Q: The target is Dictyostelium discoideum NADH dehydrogenase [ubiquinone] 1 beta subcomplex subunit 7: MTGHAPESTFNADGSRKMIATQQQCEDKNLPLSFRDYCAHLLIPLNDCRVSTYYAPWKCMDEKHAYEGCQYDEYLYRKIKKSEQDEAERIKREVVIEKENPKDRPYEEIKLS

The starting antibody Fv, each chain numbered sequentially, is: VH: EVQLVQSGAEVKKPGSSVKVSCKASGGIFRYYAISWVRQAPGQGLEWMGVILPIEDLLNYAQKFQGRVTITADESTSTAYMELSSLRSEDTAVYYCARSLPFYLQIFYFNYWGQGTLVTVSS VL: NFMLTQPHSVSESPGKTVTISCTRSSGNIGYYSVQWYQQRPGSAPTTVIYDNSKRPSGVPDRFSGSIDSSSNSASLTISGLKTEDEADYYCQSQDFSLFTAVFGGGTKLTVL

A model of the two together, with the target as the first chain:
């Protein structure tokens, strides 16, 4: 793998895309709890940390890529929840309109 | 379809302020980041700052810290950039640009406004 | 903080191929996606490449982008040059420690 720029973790249909392969995770002894949609960025971060003896001022490029991916997972879920809440609100408004029809024209006509 | 429509050209005196608007259409306004970028005559592009309403995110380039104020009004889908204490070197075309909210993509400027010329002269 | 360095100008004949370089002064360019913008005189910039090599819808495939980690640089390549390609071209990347966008100085492309 030549470039380390983040690859999109989303398929065209909006489903999540697992970029790291099972073999890549096994070869690097990545714990199962870390084999998520950002694992492809964790592997090079861990390699860098090992090679620099976990110095906290090292590996900033790799750290920003991995932490950015994790933040984007959070933000994706936040946006999807917000979209779900708006869809439910709209459904509730439609149900209210059916139960309380806005076709009481004589009341609106009385205004005219 | 995405459109960013900016307010008209302005002529200002040194020491005054200017507020440029950027009305966005296409999608839900709070889900997108708006950056401001300026270009002095014959010069390159210079990023000024970004706002992302869904996260209450606001960040400015160090050069403009203290003089620039970026705001958004979700009810009108409009972002604003105000630059105070104007000098002649602030004469430029000011652009707004829209990007996705994600940390790794927030600086992919996919859509640009038409630009607003601000001229600062005595 | 860092700089992106572009040649001031490049020129080439119609039908030929031109490459515009963009060199990052610090930080590994492979971790910071590069965008390319085209700006014709009197017009707003438009995106021709994002995320190092991806083209927005409507951008012809004769525009391509690449990254070279060994020289810490990005390149915009335009094949089959047309007179309409005469414009200024800006590369752009990110400074995630300051959370800012950074533009290169721009390259004027002349099609002779």

A: Every structure and outcome here is a computed prediction, not a laboratory measurement.

Q: The first trial puts aspartate in place of heavy Glu55, asparagine in place of heavy Pro101, serine in place of light Asn28 and arginine in place of light Gly30. The heavy pair touches target Tyr71, Leu75 and Lys78; the light pair, Asp61 and Ala5. Does predicted binding get worse or better?

A: Worse, most likely. Aspartate keeps the salt bridge to target Lys78, but the pose shifts and heavy positions 101 and 102 leave target Leu75. No single replacement can be blamed.

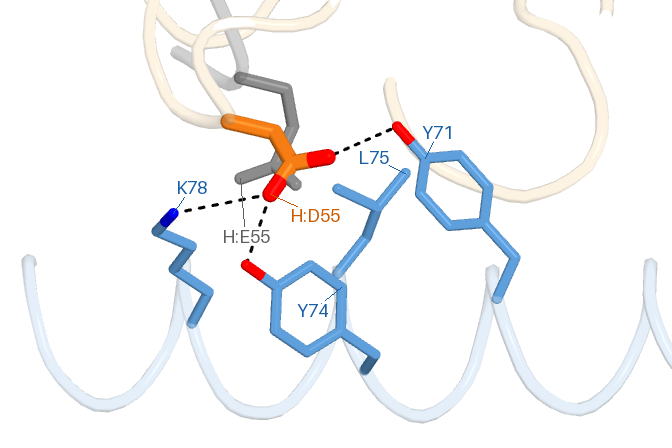
Aspartate (orange) in place of heavy Glu55 (gray), with target Tyr71 and Lys78 (blue). These views use one predicted model apiece and draw its polar contacts as dashes; the text counts only contacts that most of the models share.

Q: Does isoleucine in place of heavy Glu55, which hydrogen-bonds to target Tyr71 and pairs with Lys78, make a better binder?

A: No, a far worse one is predicted, with no reliable placement. Isoleucine can make neither polar interaction, which probably explains it.

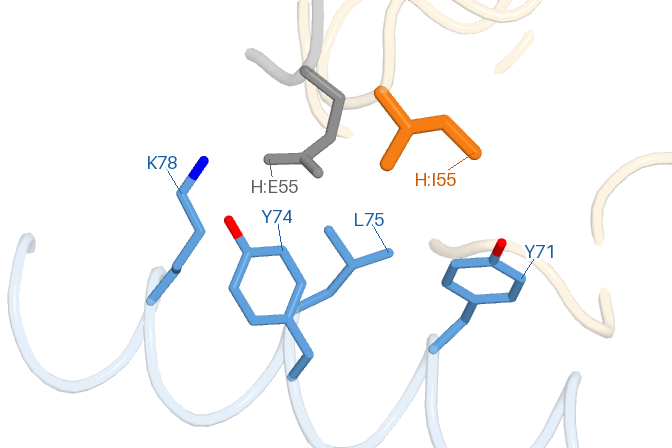
Isoleucine in place of heavy Glu55, with target Tyr71 and Lys78.

Q: Take threonine and isoleucine in place of heavy Tyr31 and Leu104, with tryptophan and threonine in place of light Asn52 and Lys54. The tyrosine touches target Ile79, Ser82 and Glu83; the leucine, Pro6, Gly68, Cys69 and Asp72; the light pair, very little. Help or hurt?

A: Neither, as modelled. Both heavy positions lose most contact in a shifted pose, while light Trp52 meets target Pro6, perhaps compensating.

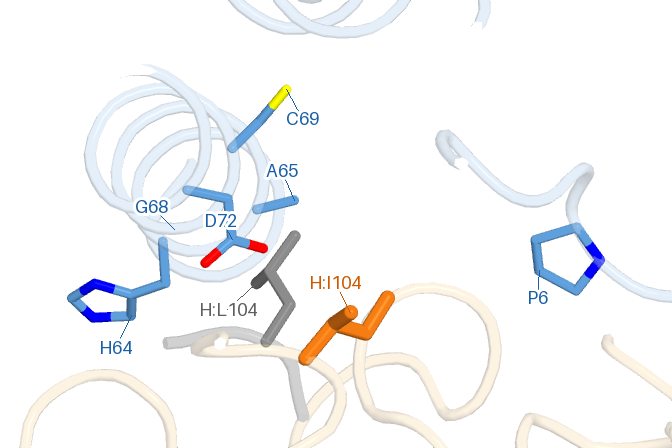
Isoleucine in place of heavy Leu104, with target Pro6 and Asp72.

Q: Is binding worse or better with aspartate and glutamine in place of heavy Glu55 and Leu104, plus arginines in place of light Gly30 and Ser97? That serine grazes target His64.

A: Most likely neither, by prediction. Aspartate keeps the salt bridge, glutamine retains target Pro6, and the arginines reach target His4 and His64. Light Tyr31 and Phe96 stop packing against those histidines, so the trade may be even.

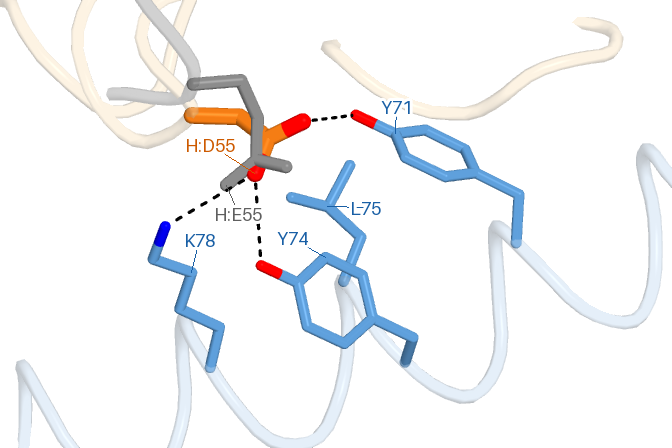
Aspartate in place of heavy Glu55, with target Tyr71, Tyr74 and Lys78.

Q: Light Tyr31 lies against target His4, Asp61, Glu62 and Ala65. Does glycine in its place make a better binder?

A: No, a worse one is expected. Glycine only brushes the target's N-terminal loop, and light Asn28 and Tyr32 lose their hydrogen bonds to target Asp61. Having a side chain here may steady the binder's loop.

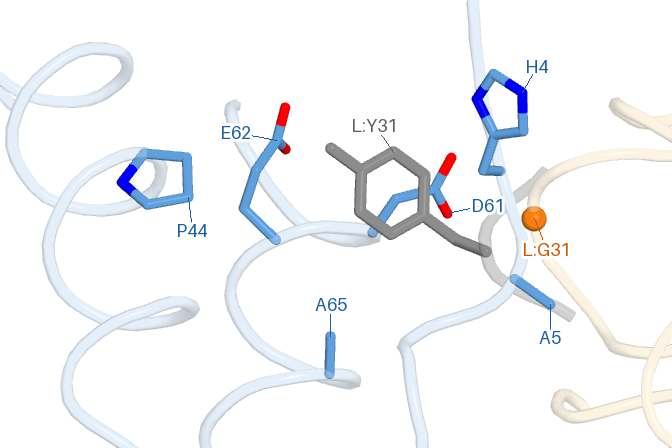
Glycine in place of light Tyr31, with target His4, Asp61 and Glu62.

Q: Does alanine in place of light Gly30, whose backbone bonds to target Ala5, help or hurt?

A: Neither, in the prediction. That bond goes, but light Tyr31 picks up target Pro6, suggesting the contacts can rearrange.

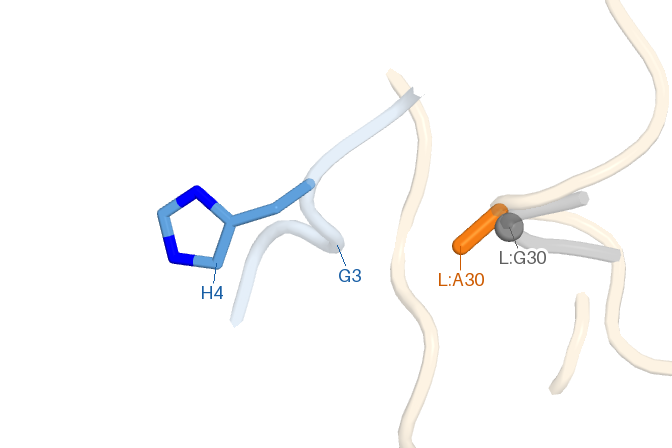
Alanine in place of light Gly30, with target Gly3 and His4.

Q: Consider asparagine, aspartate and arginine in place of heavy Tyr31, Glu55 and Ile106, plus lysine in place of light Phe99. Only the first two touch the target steadily, along its helix from Tyr71 to Glu83. Worse or better?

A: Better, the prediction says, and this becomes the reference, carrying all four forward. Heavy Asn31 keeps target Ile79 and Ser82, aspartate preserves glutamate's contacts, arginine skims target Asp72 and Leu75, and lysine has no steady partner. Heavy Ile28 gains packing against target Glu83 and Glu86, which may contribute, but no replacement earns individual credit.

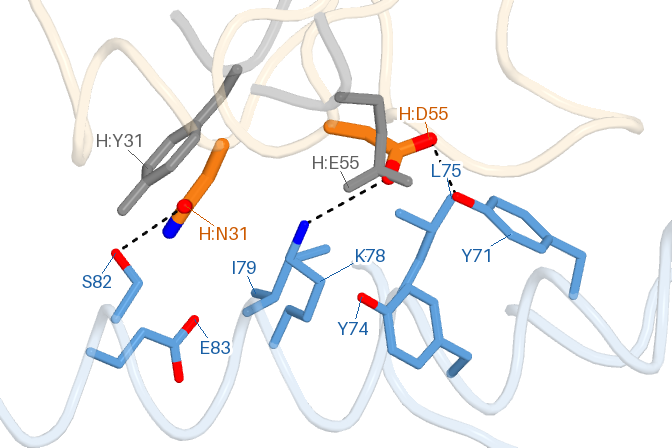
Aspartate and asparagine in place of heavy Glu55 and Tyr31, with target Tyr71, Lys78 and Ser82.

Q: Heavy Ile54 touches target Lys78 and Ile79, and heavy Gln105 bonds to the backbone of target Phe10 and Asn11. Do lysine and tryptophan, respectively, make a better binder?

A: No, a much worse one is predicted, without a dependable pose. Repulsion from target Lys78 or crowding by tryptophan could be responsible.

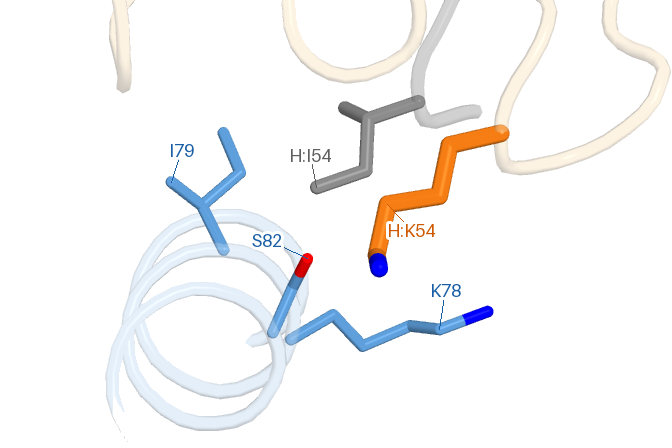
Lysine in place of heavy Ile54, with target Lys78 and Ile79.

Q: What about arginine in place of heavy Ile28, which rests on target Glu83 and Glu86, and phenylalanine in place of light Gly30, now just grazing target His4, Ala5 and Pro6?

A: The pair hurts predicted binding. Phenylalanine settles against the target's N-terminus. Arginine bonds to target Ser82 while heavy Arg30 and Asn31 stop doing so, possibly a poor exchange.

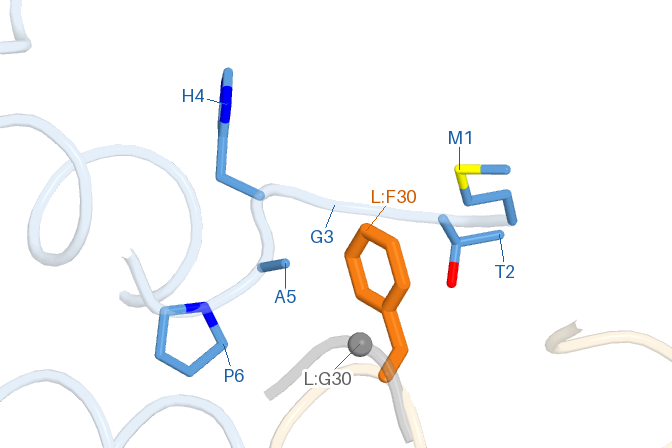
Phenylalanine in place of light Gly30, with target Met1, His4 and Ala5.

Q: Is isoleucine in place of that same light Gly30 worse or better?

A: Most likely neither. It is modelled against target Met1 and Ala5, where extra packing seems to add little.

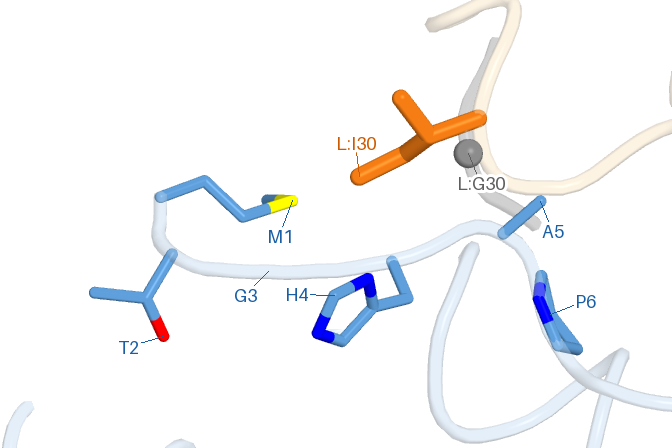
Isoleucine in place of light Gly30, with target Met1 and Ala5.

Q: Does serine in place of light Asn28, now hardly touching target Asp61, improve the binder?

A: No, it is predicted to be no different. Serine bonds to target Asp61 through backbone, as asparagine does in the starting design, so the side chain may matter little.

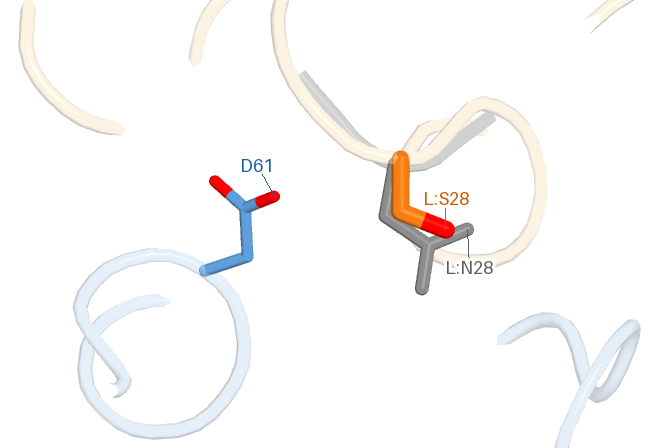
Serine in place of light Asn28, with target Asp61.

Q: Do methionine and glutamate in place of light Gly30 and Tyr31 help or hurt? The tyrosine now contacts target Pro6, Asp61 and Glu62.

A: Neither, as computed. Methionine engages target His4 and Ala5, and glutamate bonds to target Thr2, perhaps offsetting repulsion from nearby Asp61.

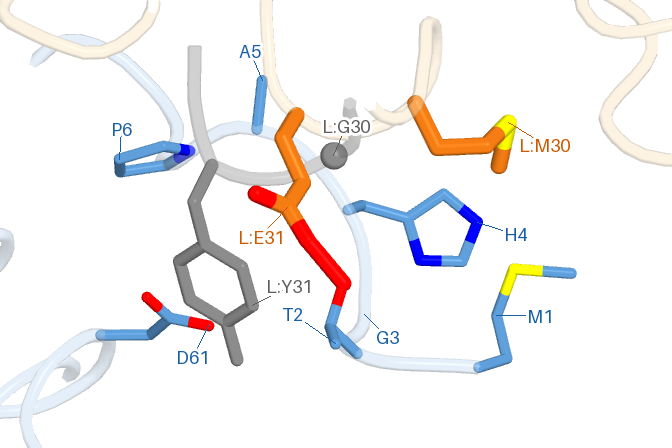
Methionine and glutamate in place of light Gly30 and Tyr31, with target Thr2, His4 and Asp61.

Q: Take aspartate in place of heavy Pro101, now against target Ile79, and methionine in place of light Ser33, which lacks steady contact. Worse or better?

A: Slightly better, by prediction, so both join the reference. The pose shifts, aspartate has no lasting partner, methionine meets target Pro6, and heavy Asp55 gains a bond to target Tyr74. The nonpolar contact may help, though neither replacement is tested alone.

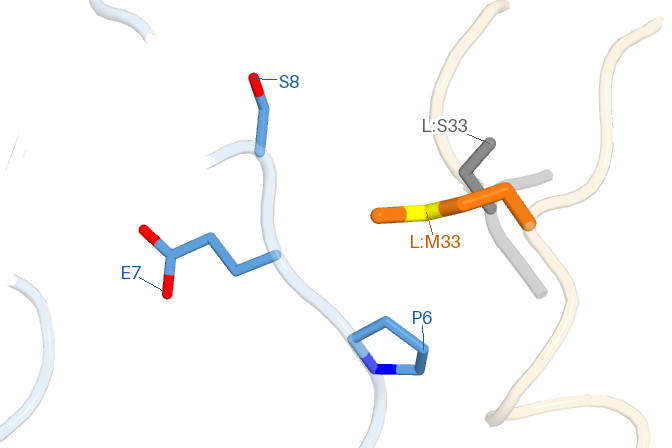
Methionine in place of light Ser33, with target Pro6.

Q: Light Tyr31 now touches target Asp61, Glu62 and Ala65, and light Phe96 makes a backbone bond with target His64. Do asparagine and serine, respectively, make a better binder?

A: No, the prediction is about the same. Both make only faint contact, but as the pose moves, heavy Leu104 engages target Tyr71 and Asp72, possibly compensating.

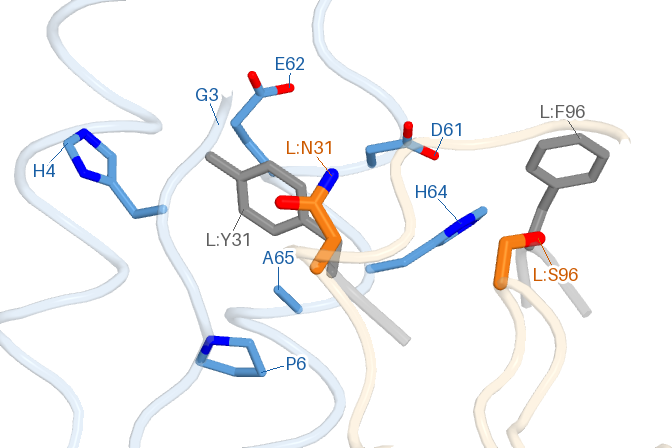
Asparagine and serine in place of light Tyr31 and Phe96, with target Asp61 and His64.

Q: Does arginine in place of heavy Leu104, which leans on target Phe10 in the reference, help or hurt?

A: It helps predicted binding slightly and is kept. Arginine still lies against target Phe10, and light Lys99 gains target Tyr71. A positive charge can suit an aromatic ring, but the contacts leave the cause open.

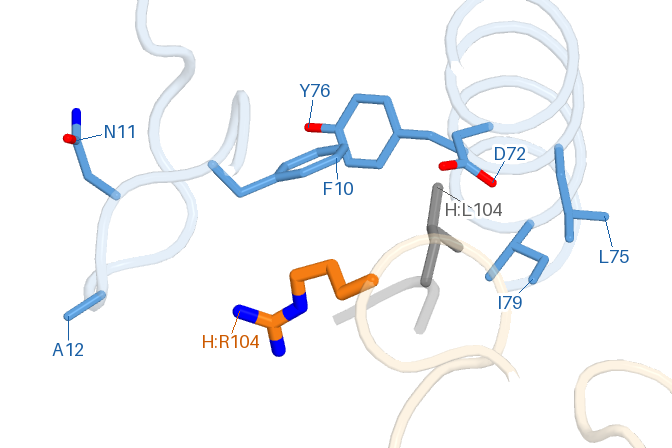
Arginine in place of heavy Leu104, with target Phe10 and Asp72.

Q: Which design is best overall?

A: This last reference, predicted to bind far better than the start: VH: EVQLVQSGAEVKKPGSSVKVSCKASGGIFRNYAISWVRQAPGQGLEWMGVILPIDDLLNYAQKFQGRVTITADESTSTAYMELSSLRSEDTAVYYCARSLDFYRQRFYFNYWGQGTLVTVSS VL: NFMLTQPHSVSESPGKTVTISCTRSSGNIGYYMVQWYQQRPGSAPTTVIYDNSKRPSGVPDRFSGSIDSSSNSASLTISGLKTEDEADYYCQSQDFSLKTAVFGGGTKLTVL

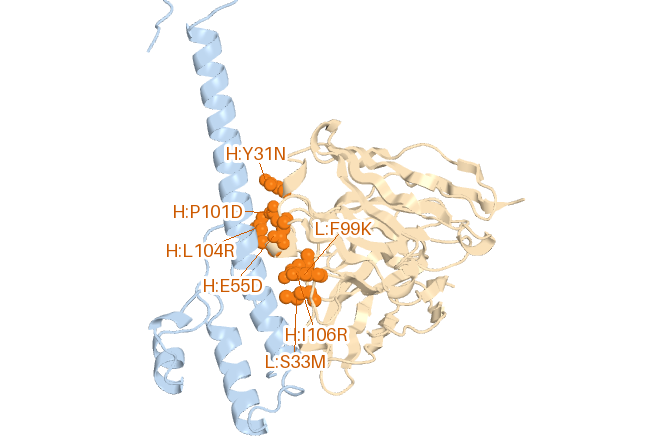
The final complex, target pale blue and binder pale orange, with side chains changed from the start as orange spheres.

Q: What does this target want from a binder?

A: The predictions favor an acidic side chain at heavy 55, pairing with target Lys78 and hydrogen-bonding to Tyr71 and Tyr74. Along that helix, the best design supplies nonpolar or aromatic packing from heavy Ile28, Ile54, Phe102 and Tyr103, a hydrogen bond from heavy Asn31, and a salt bridge from heavy Arg106 to target Asp72. Heavy Arg104 and light Met33 lay long side chains against target Phe10 and Pro6, while light Tyr31 and Tyr32 cover target Asp61.

They disfavor isoleucine at heavy 55 and glycine at light 31, although polar residues are tolerated at the latter in combinations. Heavy Lys54 with Trp105, and heavy Arg28 with light Phe30, fare poorly as pairs, and extra bulk at light 30 brings no predicted gain.